Mutating a minibinder against a phosphopantetheine-binding protein

The target was a phosphopantetheine-binding protein from Actinoalloteichus, or possibly one domain of it.

Target sequence: MNHDHDHLENTLRDVLVSTLELGVPRDTVPARGLLDTLGLDSVSCVRFLLAVEREFDIEIGDEDLTPQLVDDLAVLADYVRARTSTANTG

The starting minibinder, 67 residues long: NPSKAERKAAMLRALSRAMKSPKGARAFLRANGIEVEEEEEEEESEEARARRIFRTARLLRILILIL

Modelled complex:
């Protein structure tokens, strides 16, 4: 079963809700349009990305920062998966 | 009422000033609710800690610029 993708996006929702103290159930968090729907500013996005780095033990590179990375959970999940799936060398 | 662009520029200037030292950068980040990870299970050198702090400040600067 490919629950790893669903689990990963839901984990990202949990991280987002918890880190930013949004006070909403995670299943109300949309997959896209996060910046506009949730009113995220640059500080909130840094807090979120740092929490993601800690959750998955990855380091997000400067050149990888795009508005889409913080606005779209599928983009972020793909990014995280690529860094954790190739972890047989780090 | 400062505009969004004026608030962004002011924040970039304050961040640039704070980044002149690891202590200043950490203080700025903390004032904005951003904690740089603590030395939980690592014997972290002062230089390694400074690199993490400056990297975090750099991430913030980039996000201010692109968002």
């Amino acid at each position: 079963m490919n629950h790893d993708h669903d689990h990963l996006e839901n984990t990202l929702r949990d991280v987002l809700v918890s880190t930013l103290e949004l006070g909403v159930p995670r299943d109300t968090v949309p997959a896209r349009g996060l910046l506009d729907t949730l009113g995220l500013d640059s500080v909130s996005c840094v807090r979120f990305l740092l929490a993601v780095e800690r959750e998955f033990d990855i380091e997000i590179g400067d050149e990888d920062l795009t508005p889409q990375l913080v606005d779209d959970l599928a983009v972020l999940a793909d990014y995280v998966r690529a860094r954790t799936s190739t972890a047989n060398t780090g | 009422n400062p505009s969004k662009a004026e608030r962004k520029a002011a924040m970039l200037r304050a961040l640039s000033r704070a980044m002149k030292s690891p202590k200043g950068a950490r203080a700025f980040l903390r004032a904005n609710g951003i904690e740089v990870e603590e030395e939980e299970e690592e014997e972290e050198s002062e230089e390694a800690r400074a690199r993490r702090i400056f990297r975090t400040a750099r991430l913030l600067r980039i996000l201010i610029l692109i968002l």

The site on the target combined helices and loops. It offered hydrophobic side chains, including Val43, Val46, Leu50 and Leu65, alongside polar Ser42 and acidic Glu53, Glu59 and Asp62. The binder faced it mainly with its third helix.

All structures and outcomes were computed rather than measured, with each effect read from a comparison of predicted interfaces. Each design was made from the best one so far, the incumbent, and mutations always refer to the binder.

The first mutation was L63N, in the third helix, where leucine had rested against target Cys45 and Val46 and made a backbone hydrogen bond to Ser42. The change was predicted to hurt binding. Asparagine kept that bond and touched target Ser42 and Val46 but lost Cys45, while binder Ile64 lost its own bond to Ser42. A polar amide probably suited this greasy surface poorly.

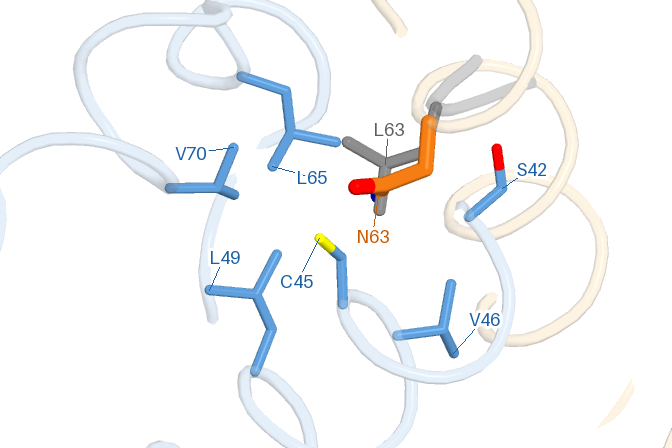
L63N near target Ser42, Cys45 and Val46, with the old side chain gray, the new one orange and target residues blue. In every panel, a dashed line is a polar contact in that particular model; the discussion ignores those that don't recur across predictions.

The next design combined M11Q, N32D, I66F and L67I. Binder Met11 had grazed target Val43 and Asn32 had leaned on it, while binder Ile66 and Leu67 together covered target Leu35, Cys45, Leu65, Thr66, Pro67 and Val70. Against the incumbent, the modelled hold was far looser. The new terminal isoleucine left target Pro67 and Val70 and met Asp41, whereas phenylalanine kept the old partners. No single mutation could be blamed.

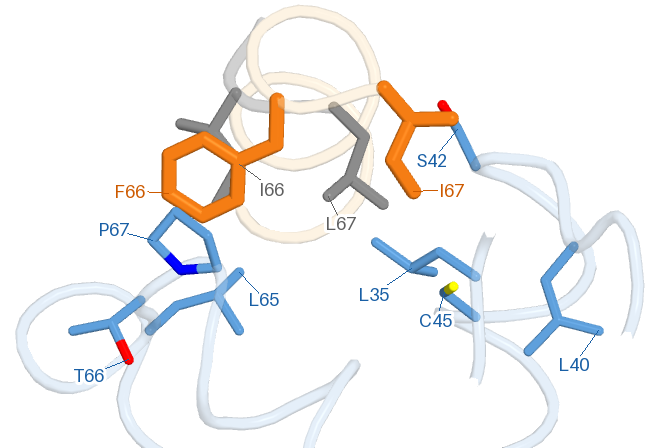
L67I and I66F beside target Leu35, Cys45, Leu65 and Pro67.

G33A, R55G, L59A and I66P came together. The glycine backbone had bonded to target Arg47, the arginine had paired with target Glu53 and Glu59, and the leucine and isoleucine had both touched target Leu65. This binder was expected to bind much less tightly. It could not be placed reliably, so its contacts were unknown. Besides removing side chains, glycine and proline may have destabilized the third helix.

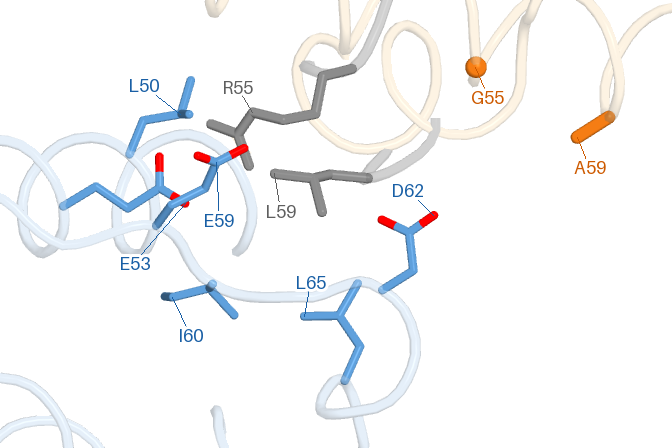
R55G and L59A, overlaid on the earlier pose, with target Glu53, Glu59 and Leu65.

Another design carried N32Q, R55T, I62M and I64A. In order, the old residues had met the target at Val43, at Glu53 and Glu59, at Asp62 and Leu65, and at Ser42. These changes hurt predicted binding badly, and no trustworthy arrangement emerged. Losing the arginine's charge was a plausible cause, though it was not isolated.

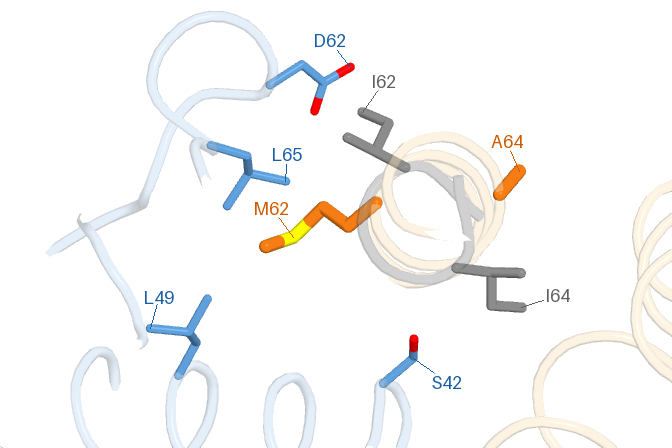
I62M and I64A, overlaid on the earlier pose, with target Ser42, Asp62 and Leu65.

T56I replaced a third-helix threonine that had only brushed target Val46 and Leu50. The computed hold was firmer, and this design became the incumbent. Isoleucine settled against target Leu50, although binder Glu37 and Arg58 lost packing elsewhere. Trading a hydroxyl for a larger hydrocarbon group probably matched the target's leucine better.

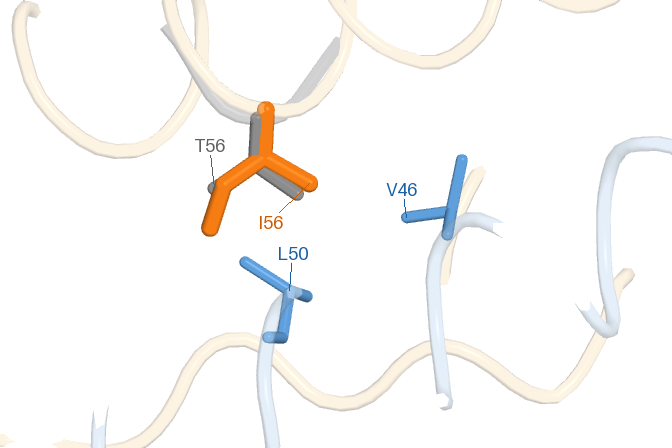
T56I beside target Val46 and Leu50.

With T56I carried forward, L59Q altered a third-helix leucine that had lain against target Leu65. The binder was predicted to bind far less tightly, and its position on the target became uncertain. Glutamine is not very different from leucine in size, so the likely problem was polarity: an amide buried among hydrocarbons gives up water without finding new hydrogen bonds.

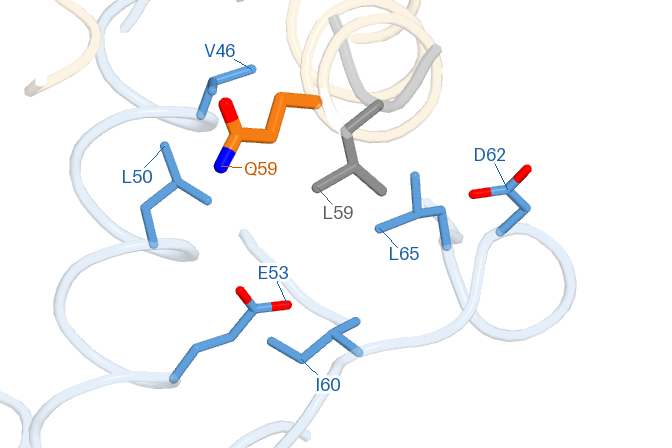
L59Q, overlaid on the earlier pose, with target Val46, Leu50 and Leu65.

R55K exchanged one positive residue for another where arginine had formed salt bridges with target Glu53 and Glu59. The change greatly harmed modelled binding. Lysine made no lasting contact with the target. Charge alone was apparently insufficient in this design, perhaps because arginine's longer reach and broad guanidinium group span neighbouring carboxylates more easily.

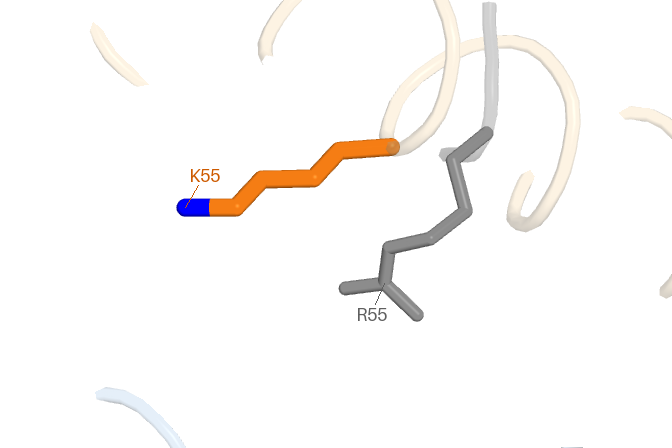
R55K, with the old binder overlaid on the new pose and no target residue near enough to draw.

K8N, E35N, A48E and L59M were tried together. Of the old residues, only the leucine had steadily touched the target, at Leu65. The predicted hold was firmer than the incumbent's, and all four mutations were carried forward. Methionine kept target Leu65 and also reached Val46, Leu49 and Leu50, while the other new residues stayed off the interface. Its flexible, nonpolar chain was the likeliest source of the gain, though it was never tested alone.

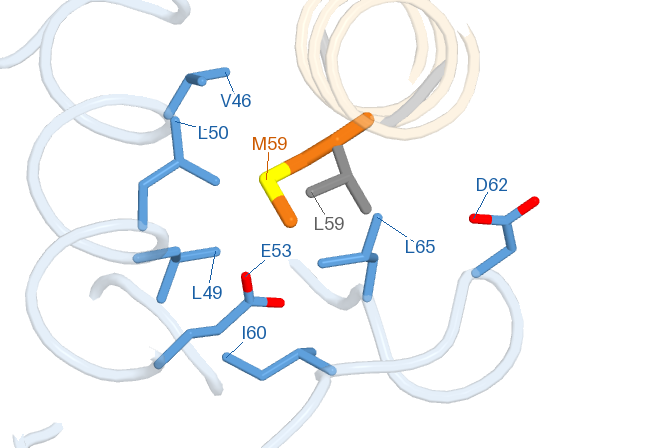
L59M among target Val46, Leu49, Leu50 and Leu65.

L67K changed the binder's terminal leucine, which had nestled among target Leu35, Cys45, Pro67 and Val70. This binder was expected to bind less tightly. Lysine turned toward target Asp41 and Ser42 and hydrogen bonded to the Leu40 backbone, while binder Gly33 lost its bond to target Arg47. The new attachment may have shifted the binder, so the lost packing was not necessarily the cause.

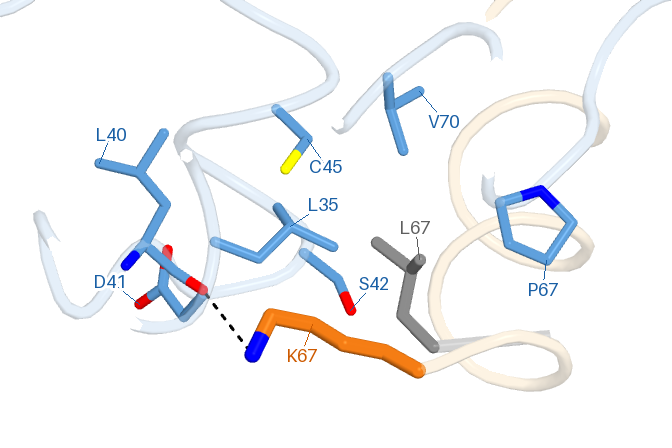
L67K with target Leu35, Leu40, Asp41, Ser42 and Cys45.

I62Y, L63I, I64A and L67A reworked the same end. Binder Ile62 had touched target Asp62 and Leu65, binder Leu63 and Ile64 had made backbone bonds to target Ser42, and the terminal leucine had covered its hydrophobic patch. The set hurt predicted binding. Tyrosine gained a bond to the backbone of target Leu65, but the Ser42 bonds vanished and the alanines scarcely reached the target. Those losses probably outweighed the gains.

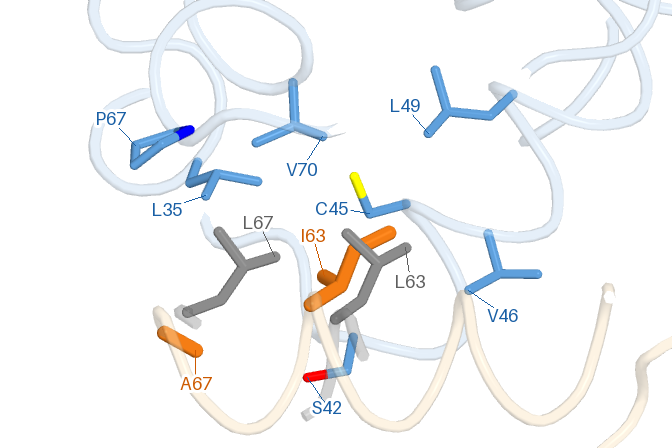
L63I and L67A near target Ser42, Cys45, Val46 and Val70.

R17E, E38P, I56V and I64L followed. The arginine and glutamate had lacked steady partners, binder Ile56 had touched target Leu50, and binder Ile64 had bonded to target Ser42. The modelled hold was neither firmer nor looser, so the incumbent stayed. Valine still met target Leu50, suggesting that a smaller hydrophobic residue could serve, and the new leucine touched Ser42 without the hydrogen bond.

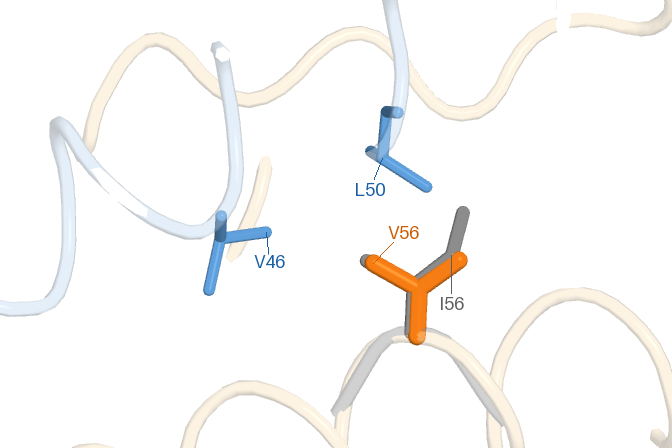
I56V beside target Val46 and Leu50.

L67D put an acid in place of the terminal leucine that lay against target Leu35, Cys45, Pro67 and Val70. The binder was predicted to bind about as tightly as the incumbent, which was retained. Aspartate merely skimmed target Ser42, and binder Ile64 lost its bond there. The leucine's packing therefore seemed dispensable, and the contacts did not fully explain why lysine had fared worse.

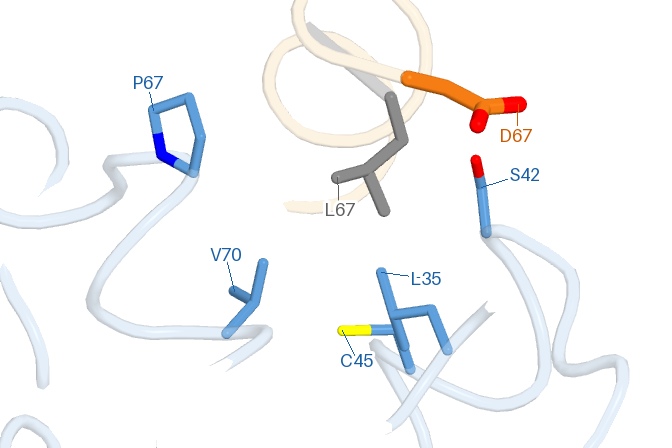
L67D with target Leu35, Ser42, Cys45, Pro67 and Val70.

M11F, G33D, R55K and R58H came next. The methionine had grazed target Val43, the glycine had bonded to target Arg47, and the arginines had paired with target Glu53, Glu59 and Asp62. The changes weakened computed binding. Aspartate preserved the backbone bond, but phenylalanine found no steady partner and histidine lost the Asp62 salt bridge. This time lysine bridged to target Glu53, though it only touched Glu59. Reduced charge pairing was a reasonable explanation.

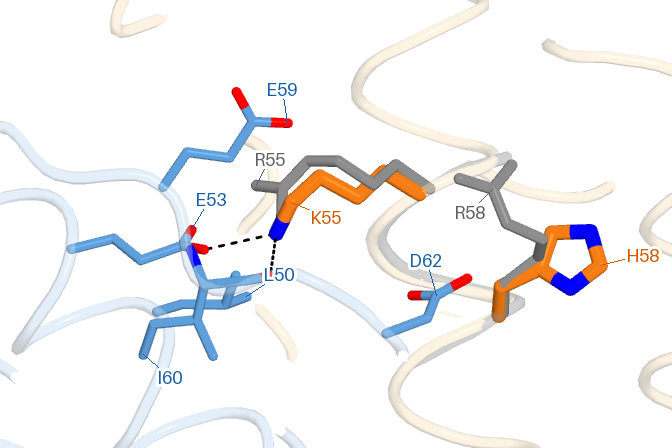
R55K and R58H facing target Glu53, Glu59, Ile60 and Asp62.

E38D shortened an acidic loop residue that had no consistent contact with the target. The predicted hold was about the same, and the mutation was not kept. Aspartate also stayed clear of the target, which probably explained the lack of effect.

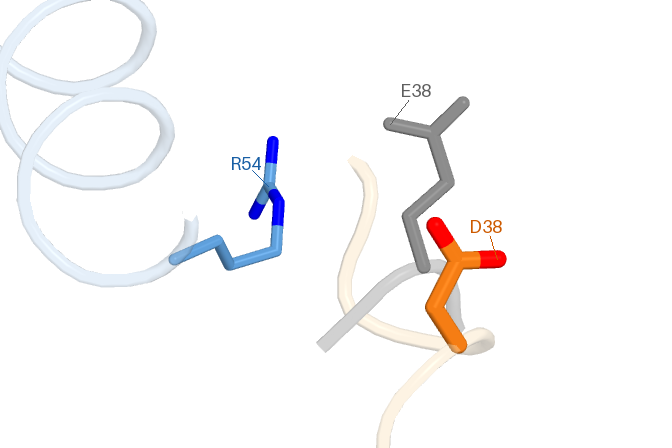
E38D with target Arg54.

I34W, L63N, I64P and I66L were combined. In the loop, binder Ile34 had touched target Val43 and Val46; in the helix, binder Leu63 and Ile64 had bonded to target Ser42, and binder Ile66 had covered target Leu65 through Pro67. Much weaker binding was predicted, with no dependable placement. The asparagine had already been unfavorable alone, and a helix-disrupting proline or bulky tryptophan may have added to the cost.

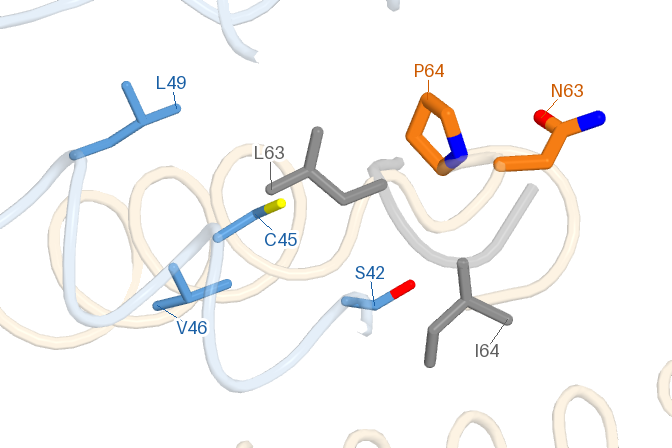
L63N and I64P, overlaid on the earlier pose, with target Ser42, Cys45 and Val46.

N32M replaced a second-helix asparagine that by now only brushed target Val43. The change was neutral for modelled binding, and the incumbent stood. Methionine made fuller contact with that valine, but extra packing at this spot apparently added little.

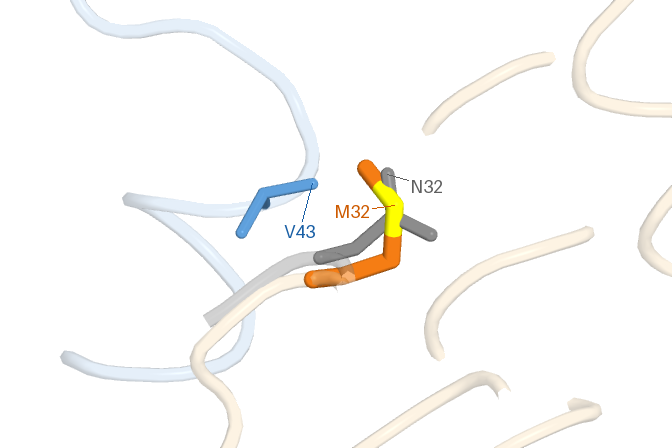
N32M beside target Val43.

E38P, now alone, altered the loop glutamate that had no steady partner. The computed hold roughly matched that of the incumbent, which remained in place. Proline just grazed target Arg54, and binder Asn32 settled against target Val43. The loop seemed to tolerate a stiffer backbone here.

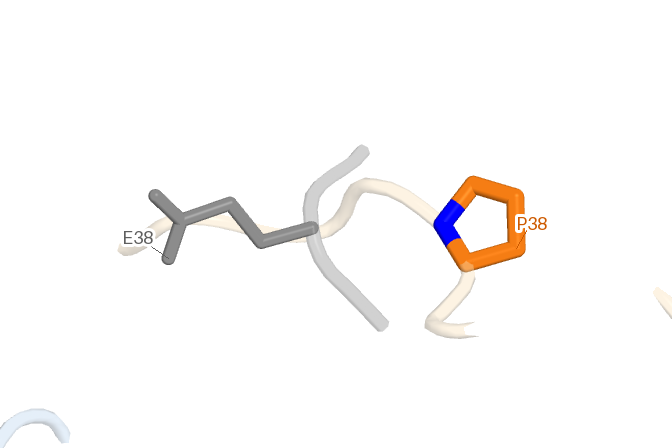
E38P, with the old binder overlaid on the new pose and no target residue near enough to draw.

G33W, E38W, L63V and I64N changed both loop and helix. The glycine backbone had bonded to target Arg47, the glutamate had been free, and the leucine and isoleucine backbones had bonded to target Ser42. This binder was expected to bind far less tightly. Binder Trp33 kept its bond, Trp38 reached target Leu50 and Arg54, and the asparagine bonded to target Ser42, but the valine lost its backbone bond. Valine and asparagine favor helices less and may have distorted this one; the contacts alone did not explain so large a drop.

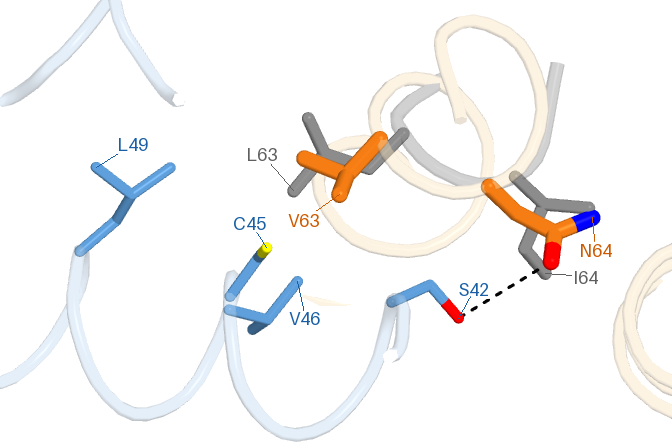
L63V and I64N near target Ser42, Cys45, Val46 and Leu49.

The best design overall carried T56I together with K8N, E35N, A48E and L59M. It was predicted to bind better than the starting design, and its interface was modelled with confidence.

Final sequence: NPSKAERNAAMLRALSRAMKSPKGARAFLRANGINVEEEEEEEESEEERARRIFRIARMLRILILIL

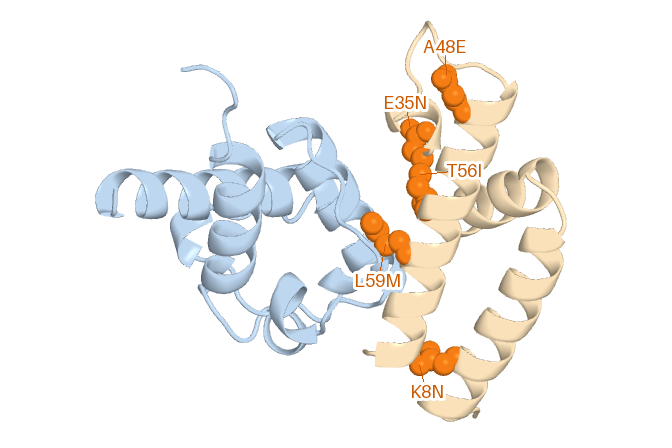
The whole final complex, with the target pale blue, the binder pale orange and side chains that differ from the start as orange spheres.

The predictions favored a helix that laid nonpolar side chains over target Val46, Leu49, Leu50 and Leu65. On the binder, this meant isoleucine or perhaps valine at 56, methionine at 59 and leucine at 63. Binder Ile34, Leu60, Ile62 and Ile66 extended that surface, though none was tested alone. Beside it, the favored designs paired binder Arg55 with target Glu53 and Glu59 and, on weaker evidence, binder Arg58 with target Asp62. They also kept backbone bonds from binder Gly33 to target Arg47 and from binder Leu63 to target Ser42.

The predictions disfavored polar amides at binder positions 59 and 63, lysine at 55 or 67, and combinations that put glycine or proline into the third helix. Binder positions 32 and 38 left room for variation, and 67 accepted aspartate, so a residue's visible contacts were an imperfect guide to its predicted importance.